Designing an antibody Fv against a glutaredoxin domain-containing protein

The target is a glutaredoxin domain-containing protein from Eubacteriales, possibly just one domain of it.

Target sequence: MGDYHVTLFVSPWNKTGCDEAKDFLENRGIQYVEKNTQDHGARGELIKKTGGLDTPTLVVNGHTVVGYLPNKWEHLLSEEPLELT

Starting design: VH: DVQLQESGPSLVKPSQTLSLTCSVTGDSITSQAWSWIRKFPGNRLEYMGYVTTSGKTHYNPSLKSRISITRDTSKNQYYLDLNSVTTEDTATYYCANLGGQYWGQGTLVTVSA VL: DIVLTQSPATLSVTPGNSVSLSCRASQSVQSNLHWYQQKSHESPRLLIKFATRLMSGIPSRFSGSGSGTDFTLSINSVETEDFGMYFCQQGKTHNRTFGGGTKLEIK

Predicted structure:
Amino acid sequence: MGDYHVTLFVSPWNKTGCDEAKDFLENRGIQYVEKNTQDHGARGELIKKTGGLDTPTLVVNGHTVVGYLPNKWEHLLSEEPLELT
Amino acid sequence: DVQLQESGPSLVKPSQTLSLTCSVTGDSITSQAWSWIRKFPGNRLEYMGYVTTSGKTHYNPSLKSRISITRDTSKNQYYLDLNSVTTEDTATYYCANLGGQYWGQGTLVTVSA
Amino acid sequence: DIVLTQSPATLSVTPGNSVSLSCRASQSVQSNLHWYQQKSHESPRLLIKFATRLMSGIPSRFSGSGSGTDFTLSINSVETEDFGMYFCQQGKTHNRTFGGGTKLEIK
């Protein structure tokens, strides 16, 4: 979990779900890059990855999970970290 | 309902190791990340480091050669060890969950000859 | 290291007046900026999480705003119980850091 890339896509229109997602990562000590879909670049990236604008969306080392799915998130984040150099 | 309590010595001599325990009740220590924070005289707070749910540790670079944070899941405790202390390590030490919702009461540790 | 600069260092205010406390980050922390209050002889108390989220049990006269590098904690109509130290803290990096604090004191 140390140096691999975690990205969290968020939006203001799903504040409850995005707050839950931030709490999930924060409570576990997982560092992430936040991307807000109000930014056009982040919006375009999310559409490219998922075909839509659903938030929260988690990306871990290239694997994308649409929606706050804590069991799936836990499983994905519990795997051996990939060294990203 | 989560409660944290620091324990350990209040006085440590220079060059010794400062060792503190945080006892956690009301939650398993594997369910979230846990941290150590200290407050110096003059009201400056310093984040010392934390242990994640997977057991990985992250330390303040200024302490990296001297600090160790460990946990014992069977006792539901986690620990701070700070080696080679000087009088500049005199502070109130707090344990807290990483999210900052739950804090111990703090314990003053004085480093003095 | 992300350095958080809080200003002013000391803020003297008459109860009933409103104040704003500034926290400026040396680089973007996105929304990962939190506000704590610490009164004498007490542990820090989390007021605001992720820049704007008021924690349960914190009076509604407290609010937070900002993102990126510039953040504000606002206290509308300061009460006598509000005097003490206020700290911002970033959680974006593994080396989490606090600001130097603002002391809120009675004028």

The site spans a largely charged helical face (K15, D19, K22, D23, E26, N27, R28), the following loop and strand (G29 to N36), and the N-terminus. Target residues carry no prefix, while H: and L: mark the binder's heavy and light chains, each numbered sequentially. All structures and binding changes here are a computational model's predictions, not observations. Each candidate is compared with the template, the best design so far.

1. H:T53D + L:F50E puts acids where threonine rests against R28 and phenylalanine lies over K22 and E26. The candidate is predicted to bind far worse, and the starting design remains the template. No reliable pose emerges. Glutamate may be repelled by E26 while giving up the ring's packing, though either substitution could be responsible.

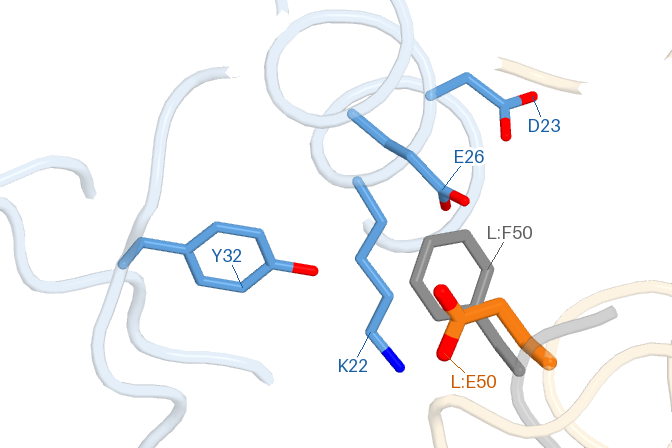
L:F50E near K22, D23, E26 and Y32, with the old side chain gray, the new one orange and target residues blue. Only one of the repeated predictions is pictured each time, with dashes for its possible hydrogen bonds; some don't hold up in repeat predictions, and the text doesn't count them.

2. H:Q32L replaces a CDR-H1 glutamine that sits against N27. This design is predicted to bind better and becomes the template. Leucine keeps the contact, and H:T53 gains a backbone-to-backbone hydrogen bond with R28. A nonpolar side chain may help seat the heavy chain at the helix's end.

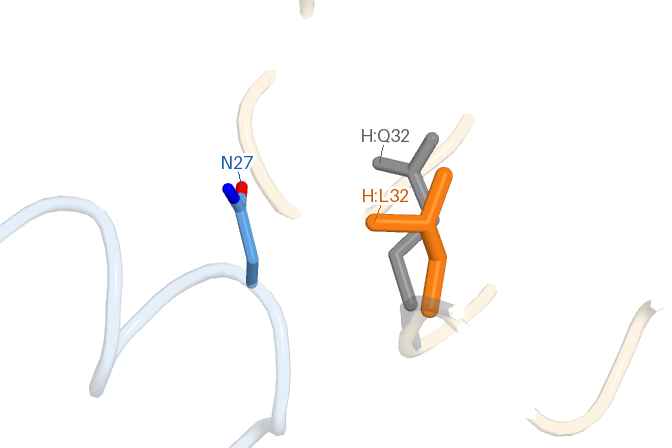
H:Q32L beside N27.

3. H:T53V + L:T52S alters two threonines: the first touches R28 and hydrogen-bonds to its backbone, and the second bonds to K15. Predicted binding is about the same, so the template stays. Serine still reaches K15, and valine keeps the packing and backbone pairing with R28, suggesting that the H:T53 hydroxyl is dispensable.

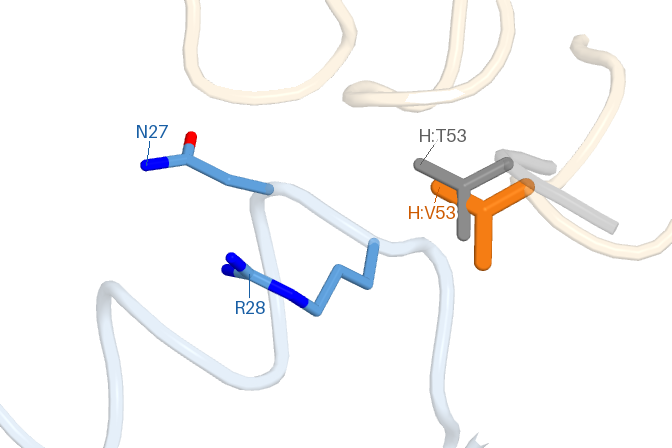
H:T53V beside N27 and R28.

4. H:T53N + H:L98Q changes that same neighbor of R28, along with a CDR-H3 leucine that grazes E26 and G29. The pair is predicted to bind far worse and is dropped. Asparagine retains the backbone pairing with R28 and glutamine bonds to the E26 backbone, so the contacts do not explain the loss. Burying polar amides may be costly.

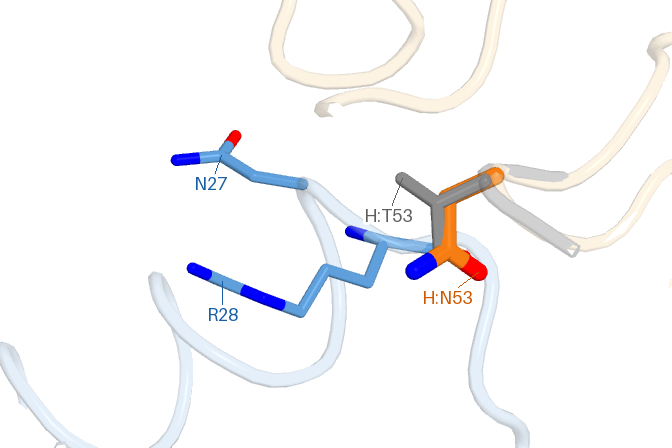
H:T53N with N27 and R28.

5. H:L32G + L:H94Y removes the side chain lying against N27 and replaces a CDR-L3 histidine that touches and hydrogen-bonds to Q31. Binding is predicted to be about unchanged, and neither is kept. Glycine only brushes N27, tyrosine meets Q31 without the bond, and H:T53 loses its backbone pairing. A new salt bridge from L:R53 to D19 may compensate.

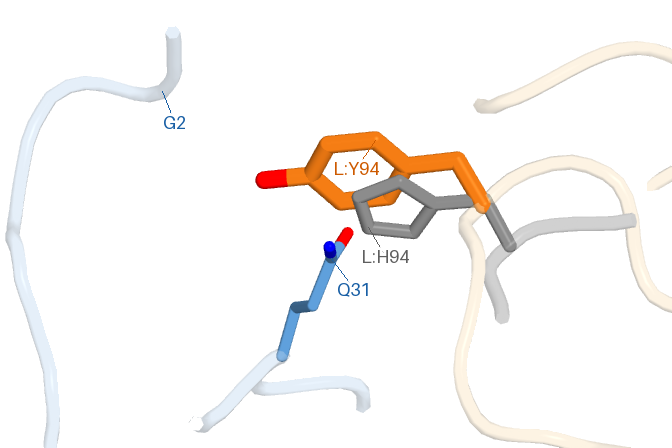
L:H94Y near G2 and Q31.

6. L:Q30N shortens a CDR-L1 glutamine that contacts E34 and hydrogen-bonds to its backbone. The candidate is predicted to bind about as well as the template, which stays. Asparagine still touches E34, but both it and L:S31 lack the earlier bonds there. Gains elsewhere, including a salt bridge from L:K49 to D23, may offset this.

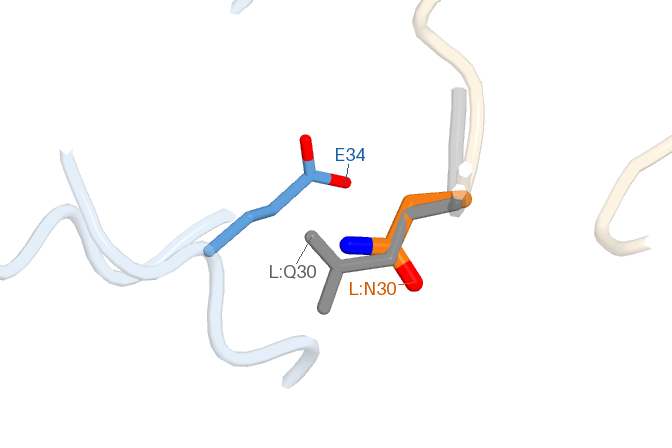
L:Q30N beside E34.

7. H:T53W + H:G99K enlarges the threonine against R28 and a CDR-H3 glycine that skims E26 and N27. The result is predicted to bind worse and is set aside. Tryptophan extends to E74 and L77, and lysine lies along E26 and bonds to N27. However, L:K49 loses its salt bridge to E26 while gaining one to D23, so the added bulk or charge may disturb existing pairings.

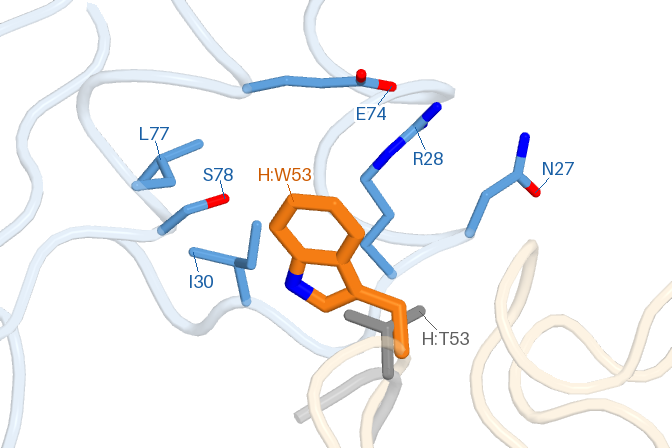
H:T53W among N27, R28, I30, E74, L77 and S78.

8. L:R53W replaces the CDR-L2 arginine that leans on D19 and forms a salt bridge with D23. Predicted binding is far worse, so arginine stays. The model finds no dependable pose. This acidic patch probably suits a flexible cation much better than a bulky neutral ring.

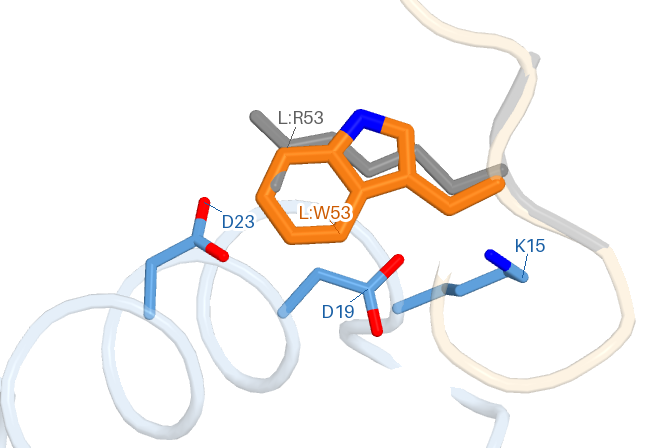
L:R53W laid onto the template's pose, near K15, D19 and D23.

9. H:A33N changes a CDR-H1 alanine that touches R28 and pairs backbone to backbone with N27. The design is predicted to bind far worse and is discarded. It cannot be placed confidently on the target. With the backbones so close, there is probably little room for an amide side chain.

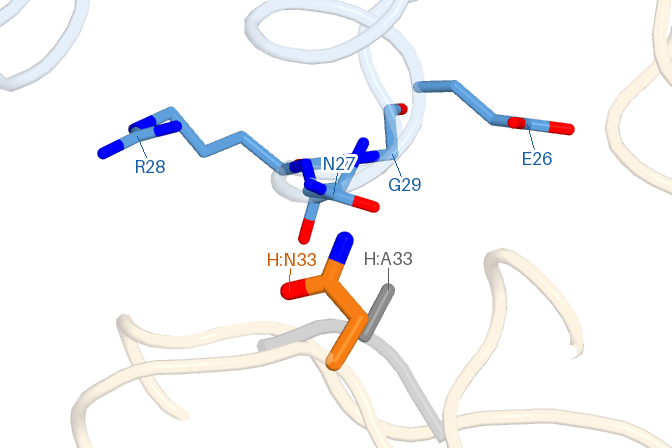
H:A33N near E26, N27, R28 and G29.

10. H:A33L + L:F50Y enlarges the same alanine by N27 and R28, and adds a hydroxyl to the ring lying on K22 and D23. The template stands, as this pair is predicted to bind far worse. Again the pose is unresolved. Crowding at H:33 would fit candidate 9, but tyrosine's share is unknown.

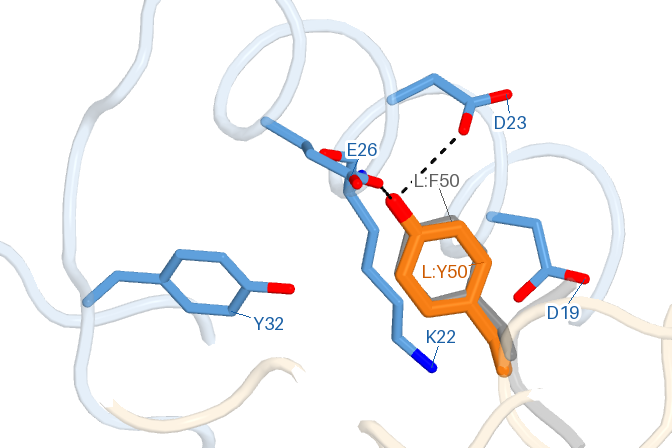
L:F50Y near D19, K22, D23, E26 and Y32.

11. L:K92F + L:R96Y puts aromatics in CDR-L3, where the lysine's backbone bonds to Q31 and the arginine forms a salt bridge with E26. The candidate is predicted to bind better, and both substitutions enter the template. Tyrosine hydrogen-bonds to E26, while phenylalanine hardly reaches E34. New hydrogen bonds join H:H58 to Q31, L:N32 to E34 and the L:F50 backbone to K15, although L:S31 lets go of E34. The benefit may lie in this wider adjustment, and neither substitution can be credited alone.

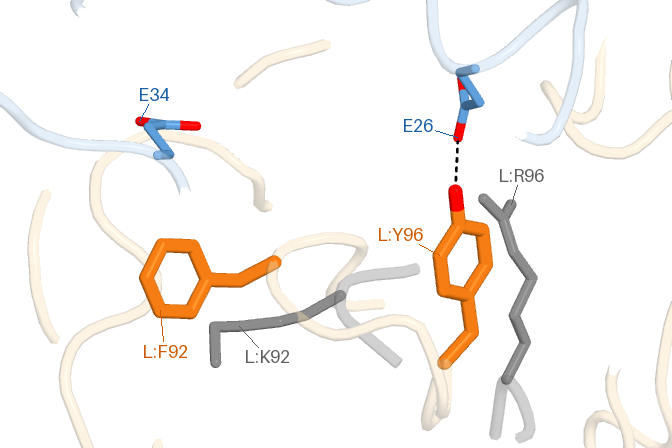
L:K92F + L:R96Y with E26 and E34.

12. L:H94S shrinks the histidine resting against Q31. Little changes in predicted binding, and histidine is retained. Serine both touches and hydrogen-bonds to Q31, which suggests that a ring is unnecessary here.

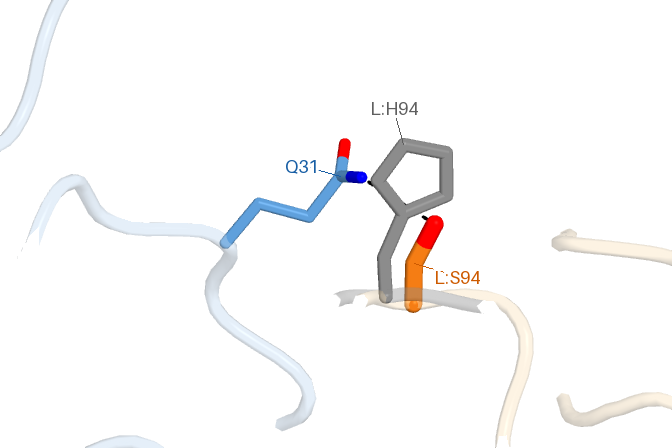
L:H94S beside Q31.

13. L:N32F + L:F50S replaces an asparagine bonded to K22 and E34, and the ring covering D19, K22 and D23. This combination is predicted to bind far worse and goes no further. The pose shifts: the new phenylalanine meets Y32, serine merely grazes E26, and the heavy chain loses hydrogen bonds to R28 and Q31. Either original residue, or both, may hold the binder in register.

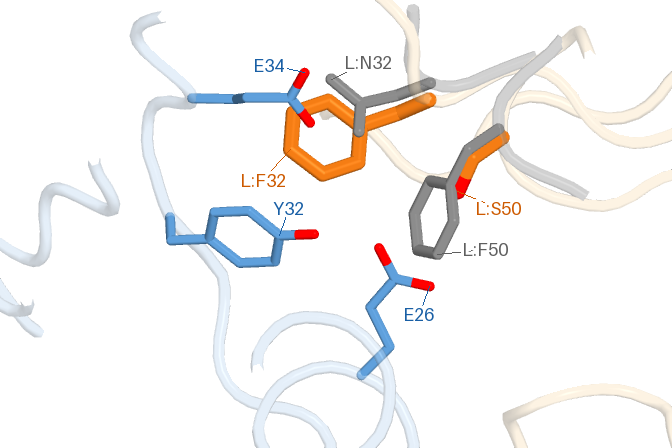
L:N32F + L:F50S near E26, Y32 and E34, with the template laid onto the new pose.

14. H:T57I + L:Q30N changes a CDR-H2 threonine with no lasting target contact and the glutamine against E34. Together they are predicted to bind better, giving a new template. Asparagine now hydrogen-bonds to E34, while isoleucine makes no consistent contact. Since L:Q30N was neutral in candidate 6, the gain may reflect the altered CDR-L3 nearby or an indirect effect of isoleucine.

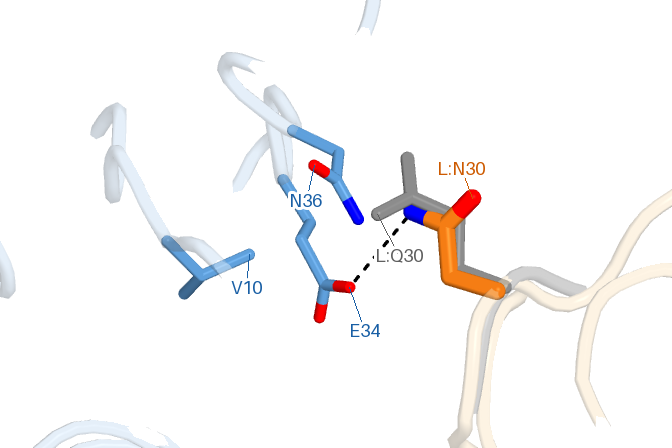
L:Q30N near V10, E34 and N36.

15. L:F50R + L:H94V replaces the ring over D19, K22 and D23, and the histidine that touches Q31 and bonds to the Y32 backbone. The model predicts far worse binding, so neither is adopted. Arginine forms salt bridges with D19, D23 and E26 but sits close to the positive K22. Valine keeps only Q31, and H:H58 loses its bond there. Repulsion and lost contacts may outweigh the new charge pairs.

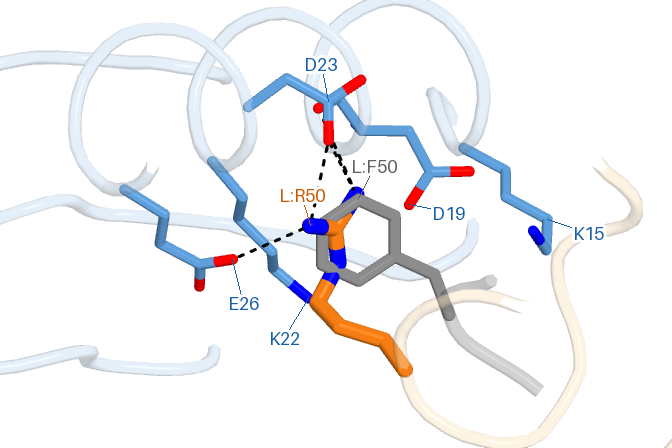
L:F50R among K15, D19, K22, D23 and E26.

16. H:T53D + L:R53M places an acid where threonine bonds to the R28 backbone and removes the charge paired with D23. The candidate is predicted to bind far worse, leaving the template unchanged. No trustworthy pose results. Loss of the arginine echoes candidate 8 and the aspartate echoes candidate 1, so either could be the cause.

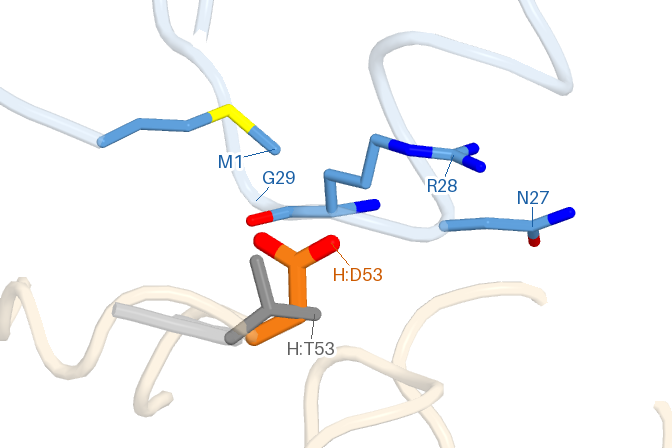
H:T53D laid onto the template's pose, near M1, N27, R28 and G29.

17. H:A33S + L:H94Y alters the alanine paired with the N27 backbone and the histidine against Q31 and Y32. Predicted binding stays about level, and the template is kept. Serine bonds to the backbones of N27, R28 and G29, but tyrosine scarcely meets Q31 and H:T53 loses its backbone pairing. Serine seems small enough to fit, and the gains and losses may cancel.

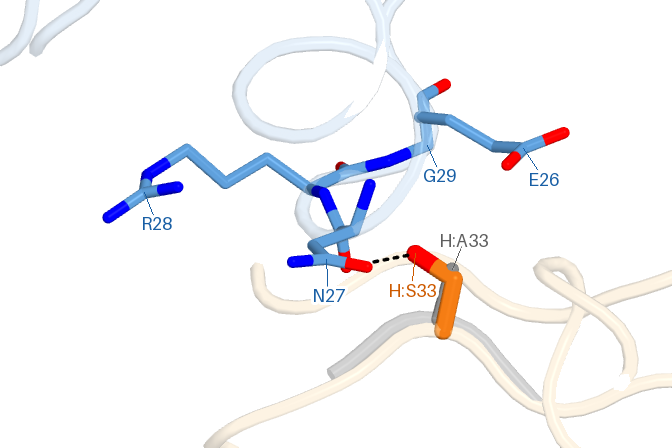
H:A33S with E26, N27, R28 and G29.

The best design is candidate 14, which carries H:Q32L + H:T57I + L:Q30N + L:K92F + L:R96Y. It is predicted to bind far better than the starting design, with a confidently modelled interface.

Final design: VH: DVQLQESGPSLVKPSQTLSLTCSVTGDSITSLAWSWIRKFPGNRLEYMGYVTTSGKIHYNPSLKSRISITRDTSKNQYYLDLNSVTTEDTATYYCANLGGQYWGQGTLVTVSA VL: DIVLTQSPATLSVTPGNSVSLSCRASQSVNSNLHWYQQKSHESPRLLIKFATRLMSGIPSRFSGSGSGTDFTLSINSVETEDFGMYFCQQGFTHNYTFGGGTKLEIK

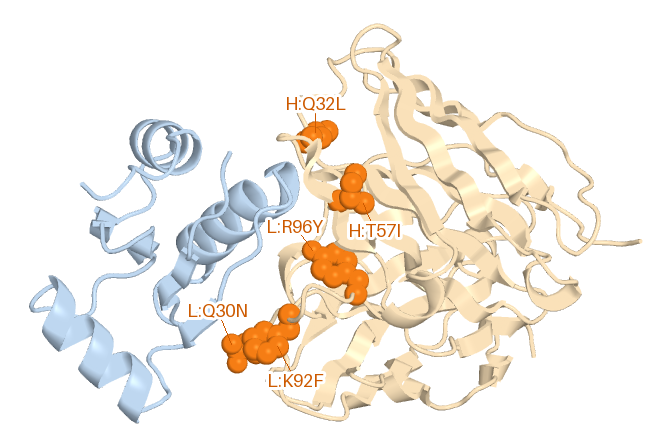
The final complex, with the target pale blue, the binder pale orange and side chains that differ from the start as orange spheres.

Along the target's charged helix, the predictions favor an aromatic ring at L:50 across D19, K22 and D23, with arginine at L:53 facing D23. E26 is met by L:K49 and by tyrosine at L:96, which is favored together with phenylalanine at L:92. Short amides at L:30 and L:32 supply hydrogen bonds to E34, with the one at L:30 favored only in a design that also has isoleucine at H:57.

At the helix's end, the predictions favor close backbone pairing with N27 and R28, supported by leucine at H:32, a small alanine or serine at H:33, and a compact, branched threonine or valine at H:53. L:94 is more tolerant, accepting histidine, serine or tyrosine.

The clearest things to avoid are asparagine at H:33 and tryptophan at L:53. Paired substitutions also caution against leucine at H:33, replacing L:F50 or L:N32, putting an acid, amide or large ring at H:53, and adding long polar side chains to CDR-H3. Extra contacts alone do not ensure better predicted binding.